The target was a DUF2171 domain-containing protein from Novosphingobium sp. TH158, and the sequence used may represent just one domain of it. Its site combined a largely hydrophobic patch, drawn from strands, loops and a stretch of helix, with nearby glutamates and backbone groups available for hydrogen bonding. The binder was a nanobody (VHH) of 119 residues.

Target sequence: MQVVGSDGEHVGTVDGVEGERIKLTRAESGTDTDGGHRFLPIELVAAVEGDMVRLSTSAAQARQRVTAG

Starting nanobody: QVKLQESGGGLVQPGGSLRLSCASSVPVSGSWDHGWYRQAPGKQRELVAGISSSGRTNYADSVKGRFTISRDDAKNTVFLQMNSLTTEDTAVYYCNAGLVIDRYELDYWGQGTQVTVSS

Backbone model:
Amino acid sequence: MQVVGSDGEHVGTVDGVEGERIKLTRAESGTDTDGGHRFLPIELVAAVEGDMVRLSTSAAQARQRVTAG
Amino acid sequence: QVKLQESGGGLVQPGGSLRLSCASSVPVSGSWDHGWYRQAPGKQRELVAGISSSGRTNYADSVKGRFTISRDDAKNTVFLQMNSLTTEDTAVYYCNAGLVIDRYELDYWGQGTQVTVSS
Repeated sequence: MQVVGSDGEHVGTVDGVEGERIKLTRAESGTDTDGGHRFLPIELVAAVEGDMVRLSTSAAQARQRVTAG
Repeated sequence: QVKLQESGGGLVQPGGSLRLSCASSVPVSGSWDHGWYRQAPGKQRELVAGISSSGRTNYADSVKGRFTISRDDAKNTVFLQMNSLTTEDTAVYYCNAGLVIDRYELDYWGQGTQVTVSS
């Protein structure tokens, strides 16, 4: 399931949901050295349509909200 | 955080009315469903009224015709108008926001607001 910003730009791919955070796949994050998964706050979700999660912010803004787990 | 803030609870006489409000940090439209649940002491939490992201409403049989759920998209707020209250409506009322992502069914809750119907 793909995660996109309000602008339609790709942010990542859903690997799970943990409480109030969406877990993203490590391969989609482009990070191979931090040892952890990347997470987005679930409050950023505006809509879920088919295999797509659309966020309420642009992809660039959403990436500023990504945290390591 | 998903933040849901209830207000409008209190003490009211039987036959009276109250209006509950829930300020939501997630859209009341889009894909988030919102609703009101209640829990009386010693009982399970039960659905009172729901409003889907598309605006469709549903009600528990015990409140049909007396309670009305509504929303204000601009204020991102859900309301519960409660009329013709009885002592059996006494409970803590919780706002809920629900979302389905893939196979995950998610529910987020406010802290609750006490409604007490007593003469």

All structures and binding effects described here were computed rather than measured, and they may be mistaken. Residues are numbered sequentially along each chain, not by an antibody scheme.

In the starting model, the nanobody's CDR1 lay along target residues Ile42 to Val48, while CDR3 covered target Val17, Ile22 and Ile42. The nanobody's N-terminus reached target Glu20 and Glu43. Each variant was built from, and compared with, the best design so far, called the working design.

The first variant carried Asp102Gly in CDR3 and was predicted to boost binding. The aspartate had rested against target Met1, whereas glycine hardly reached it. Removing a charge beside a hydrophobic surface may have helped, as may the extra backbone freedom of glycine. The edit entered the working design.

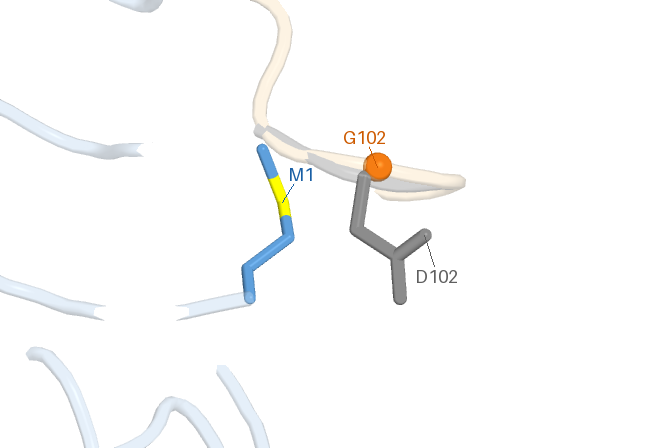
Asp102Gly beside target Met1, with the old side chain in gray, the new one in orange and target residues in blue. Only one of the repeated predictions is pictured each time, with dashes for its possible hydrogen bonds; the text counts only contacts that most of the models share.

Ser52Thr, in CDR2, left predicted affinity essentially unchanged. Neither residue made lasting contact with the target, so the added methyl group probably had nothing to act on. Ser52 stayed.

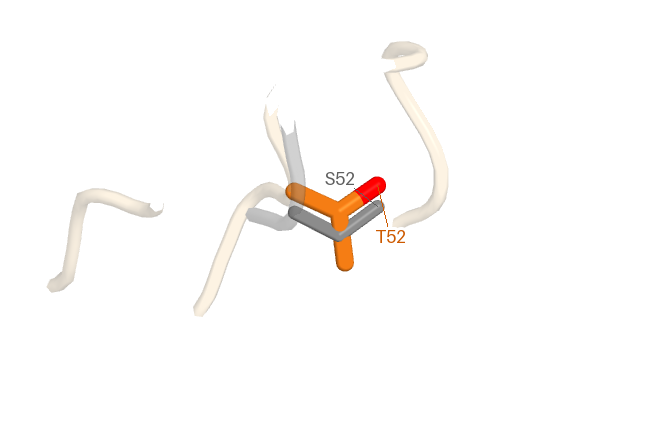
Ser52Thr, with no target residue near enough to be drawn.

Combining Ser31Thr in CDR1 with Ile101Val and Tyr108His in CDR3 brought a large predicted loss. Ser31 had hydrogen-bonded to the backbone of target Ala46 and Val48, and Ile101 had touched target Met1 and Ile22. Tyr108 had bonded to the backbone of target Gly19 while lying against Glu20 and Ile42. The variant could not be placed reliably on the target, so its contacts were unknown, and no single edit could be blamed.

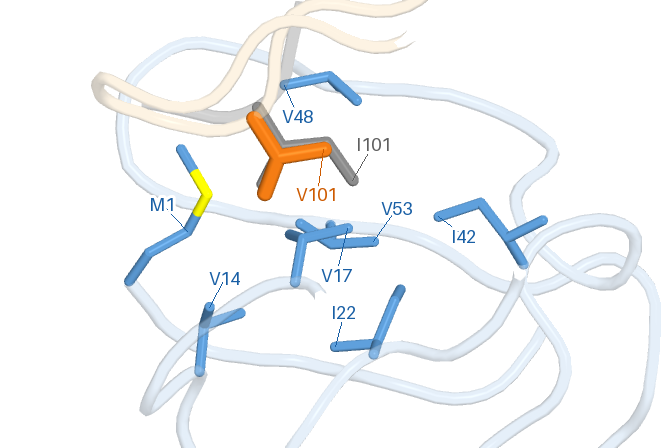
Ile101Val among target residues including Met1, Val17, Ile22 and Ile42.

With the CDR3 edits Leu99Gln, Ile101Leu and Tyr104Arg, computed binding went down sharply. Leu99 had sat against target Ile42 and Val45, Ile101 against Met1 and Ile22, and Tyr104 against Gly16 and Val17. No dependable bound structure emerged. Bringing an amide and a positive charge to mostly nonpolar surfaces was a plausible cause, though the altered branching at position 101 could also have mattered.

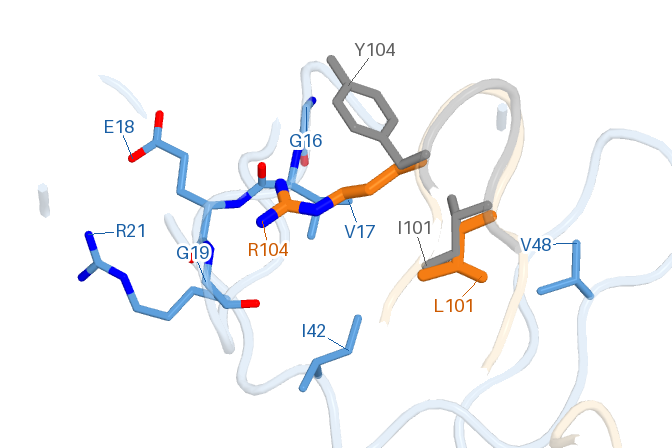
Ile101Leu and Tyr104Arg, overlaid on the earlier design's pose, near target Gly16, Val17, Ile42 and Val48.

Predicted affinity was also far lower for Gly30Asn and Ser31Ile in CDR1 together with Leu99Trp, and the variant's position on the target was uncertain. Gly30 had only grazed target Ala46. Isoleucine lacks the hydroxyl that Ser31 had offered to the target backbone, and tryptophan may have been too bulky for the space Leu99 filled, but these effects could not be separated.

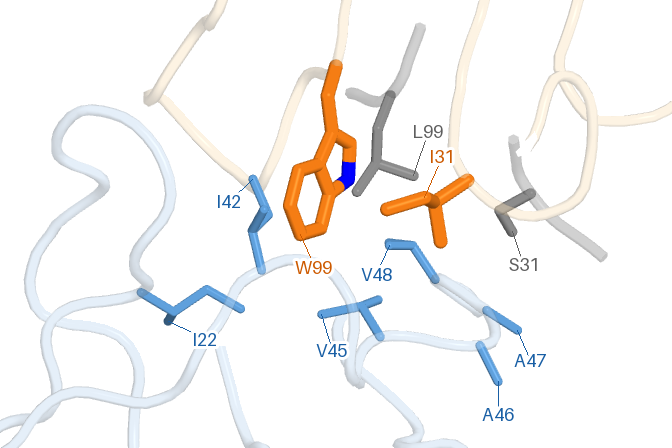
Ser31Ile and Leu99Trp with target Ile22, Ile42 and Val45 to Ala47.

Leu99Glu alone was predicted to diminish binding greatly. Although the model gave no trustworthy arrangement for the complex, this variant isolated the position. A carboxylate is costly to strip of water, and target Ile42 and Val45, the leucine's partners, have no polar side-chain groups to compensate. That probably explained the preference for leucine.

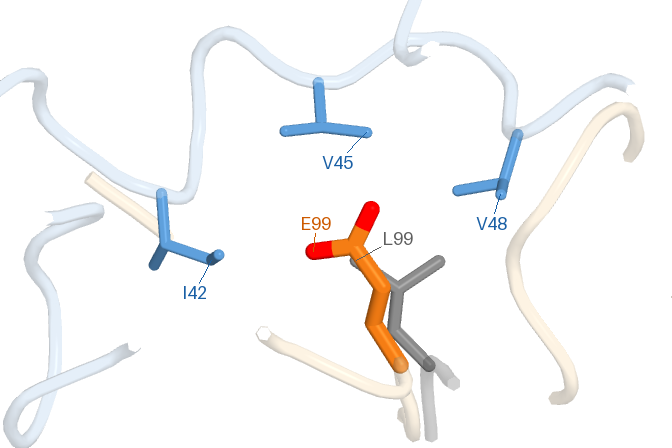
Leu99Glu, overlaid on the earlier design's pose, facing target Ile42, Val45 and Val48.

A variant joining Ser31Thr to the CDR3 edits Val100Arg and Tyr104Phe gave another large predicted loss. Val100 had made only glancing contact with target Val48, and phenylalanine preserved the ring that Tyr104 had laid on target Gly16 and Val17. The hydrogen-bonding Ser31 was therefore a natural suspect, but without a reliable structure this remained a guess.

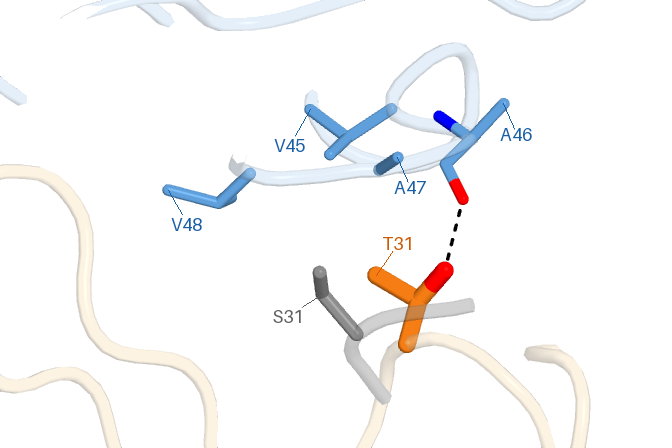
Ser31Thr alongside target Val45, Ala46, Ala47 and Val48.

When Ser31Thr and Val100Arg came instead with Ser29Phe in CDR1, computed binding again fell steeply. Phe29 lost the serine's faint contact with target Ala46, and Arg100, like the valine, only brushed target Val48. Thr31 touched target Ala46 and bonded to its backbone, but the backbone-to-backbone pairing was gone, as were the bond to Val48 and the packing on Ala47 and Val48. This suggested trouble at position 31 without isolating it.

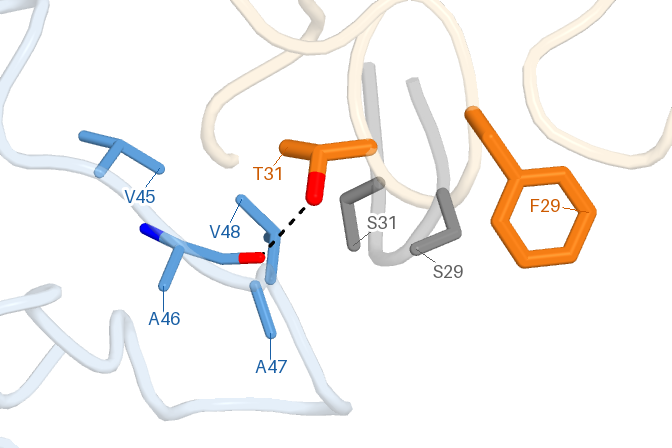
Ser31Thr and Ser29Phe near the target segment from Val45 to Val48.

The single CDR1 edit Val26Asn made predicted affinity much lower. Both side chains lay against target Glu43. Elsewhere, binder Trp32 lost its packing on target Ile42, while binder Pro27 met target Val45 and binder Ile101 met target Ile42. The valine may have helped hold CDR1 in shape, though these shifts did not clearly explain so large a loss.

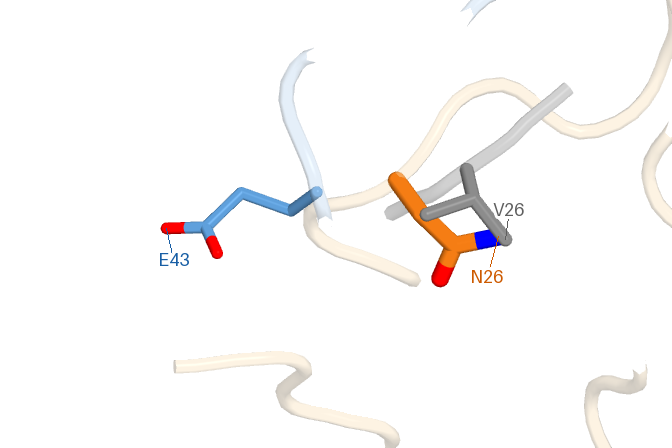
Val26Asn next to target Glu43.

Tyr108Trp was predicted to diminish binding. The larger ring still covered target Glu20 and Ile42, but it hydrogen-bonded to Glu20 in place of the Gly19 backbone. Binder Trp32 again gave way to Ile101 at target Ile42. An aromatic replacement apparently preserved the local packing without reproducing the geometry of the tyrosine hydroxyl.

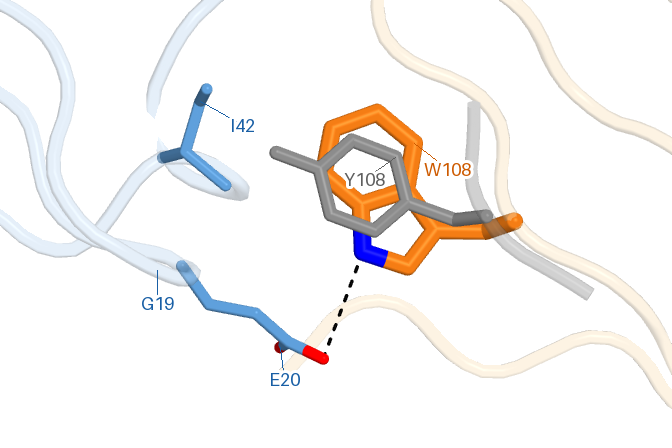
Tyr108Trp with target Gly19, Glu20 and Ile42.

At the same position, Tyr108Leu produced a large predicted loss. Leucine kept contact with target Glu20 and Ile42 but could not bond to Gly19. Backbone hydrogen bonds also vanished between binder Gln1, Val2 and Ser31 and target Glu43, Glu20 and Ala46, respectively. New contacts, including a salt bridge from binder Lys3 to target Glu20, did not compensate. Tyr108 seemed to help seat the whole nanobody, and the working design still carried only Asp102Gly.

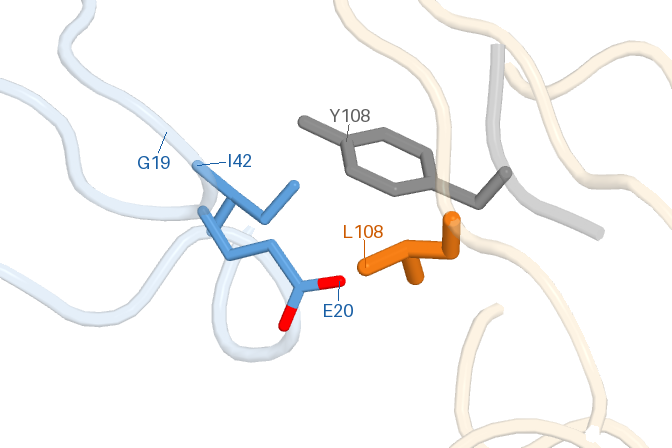
Tyr108Leu beside target Gly19, Glu20 and Ile42.

With Asp33Ile in CDR1, Ser53Gly in CDR2 and Ile101Phe in CDR3, computed binding went up. Positions 33 and 53 had no persistent target contact before or after. Phe101 kept the isoleucine's partners, target Met1 and Ile22, and also reached Val14, Val17 and Val53, although binder Leu99 drew away from target Ile42. Fuller coverage of the hydrophobic patch was the likeliest explanation, but the other edits could have contributed indirectly. All three were carried forward.

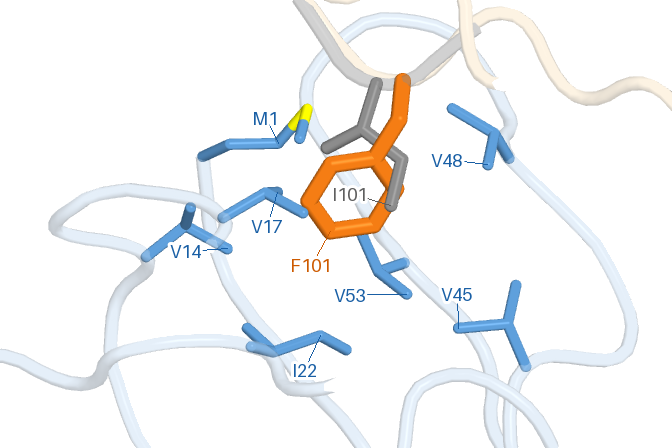
Ile101Phe among target residues including Met1, Val14, Val17, Ile22 and Val53.

Leu106Phe, in CDR3, made no appreciable difference to predicted affinity. Either residue lay on target Val17 and Ile42. Binder Leu99 and Phe101 gained hydrophobic contacts, but binder Val2 and Tyr108 lost their hydrogen bonds, and Tyr104 left target Gly16. The gains and losses may have cancelled, and Leu106 was retained.

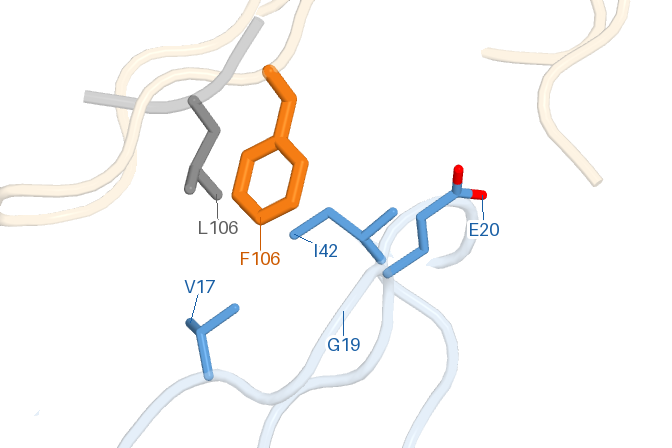
Leu106Phe near target Val17, Gly19, Glu20 and Ile42.

A predicted gain followed from Pro27Leu in CDR1. Proline and leucine both rested on target Ala46, so the contacts alone did not explain it. Leucine may have fitted that surface more closely or released a backbone constraint imposed by proline. It joined the working design.

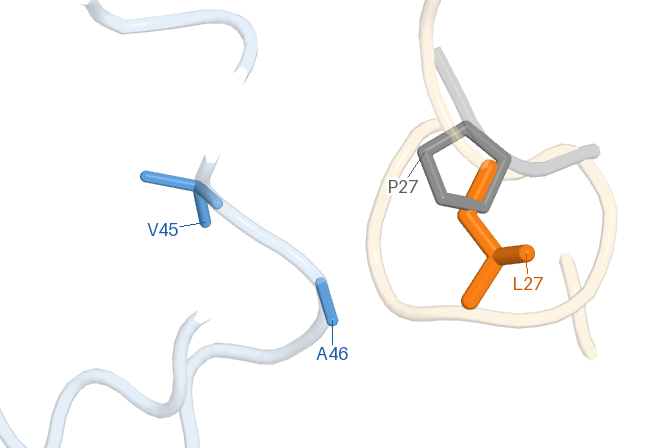
Pro27Leu beside target Val45 and Ala46.

Leu27Asp, Phe101Ile and Tyr108Lys together sent computed binding far down. Asp27 scarcely reached target Ala46. Ile101 held only target Val14 and Ile22, where the phenylalanine had also covered Met1, Val17, Val53 and, by then, Val48. Lys108 formed a salt bridge with target Glu20 but gave up Gly19 and Ile42. The charge pair apparently could not offset the lost packing and hydrogen bond, although each edit's share was unknown.

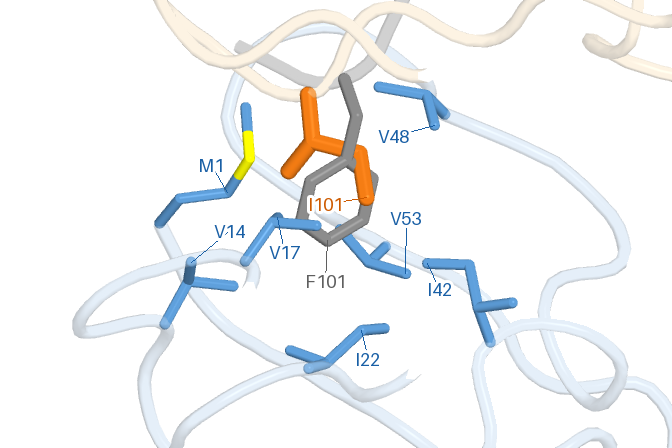
Phe101Ile among target residues including Met1, Val14, Val17, Ile22, Val48 and Val53.

On its own, Ser31Thr was predicted to diminish binding severely. Threonine kept the backbone pairing with target Ala46 and lay against Ala46 and Ala47, but the hydrogen bond to the Val48 backbone disappeared. Its extra methyl group probably kept the hydroxyl from pointing as serine's had. This small edit could thus have accounted for much of the loss in the earlier variants that contained it.

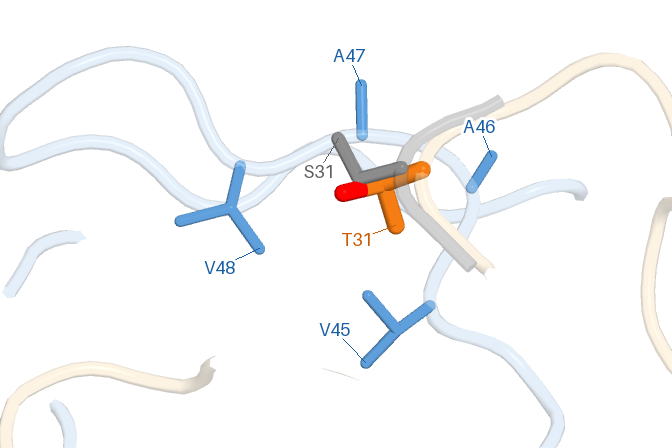
Ser31Thr facing target Val45, Ala46, Ala47 and Val48.

Predicted affinity was lower with Gly102Glu. Glutamate lay against target Met1 and Val14, where glycine had only skimmed Met1, so more contact did not mean a better design. Both acidic residues tried here fared worse than glycine, consistent with either a penalty for charge near nonpolar groups or a need for a flexible backbone. Gly102 stayed.

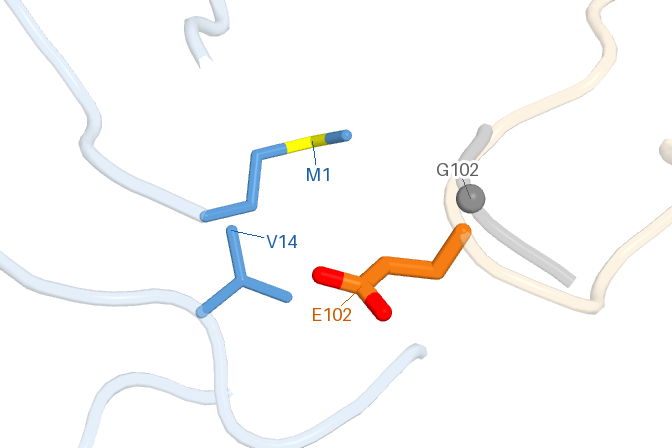
Gly102Glu next to target Met1 and Val14.

The best design overall was the one reached with Pro27Leu, which also carried Asp33Ile, Ser53Gly, Ile101Phe and Asp102Gly. Its predicted binding was far better than that of the starting nanobody, and its interface was modelled with confidence.

Final nanobody: QVKLQESGGGLVQPGGSLRLSCASSVLVSGSWIHGWYRQAPGKQRELVAGISGSGRTNYADSVKGRFTISRDDAKNTVFLQMNSLTTEDTAVYYCNAGLVFGRYELDYWGQGTQVTVSS

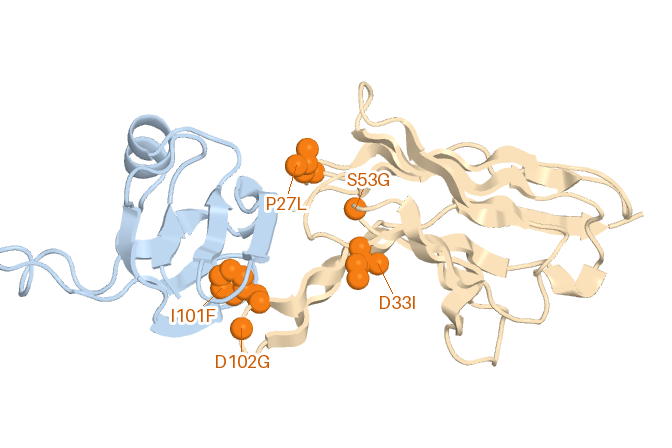
The whole final complex, with the target in pale blue, the nanobody in pale orange and side chains that differ from the start as orange spheres.

For this target, the predictions favored hydrophobic coverage framed by precise hydrogen bonds to the target backbone. In CDR3, that meant phenylalanine at 101 spanning the patch around target Val17 and Ile22, leucine at 99 against target Val45, and either leucine or phenylalanine at 106. The hydrogen bonds called for serine at binder position 31, meeting target Ala46 and Val48, and tyrosine at 108, meeting target Gly19. Binder Val26, Leu27 and Gly102 were also preferred, while Trp32, Tyr104 and the N-terminus made contacts that were never tested in isolation. The predictions argued against acidic residues at binder positions 99 and 102, asparagine at 26, and even conservative replacements for Ser31 or Tyr108.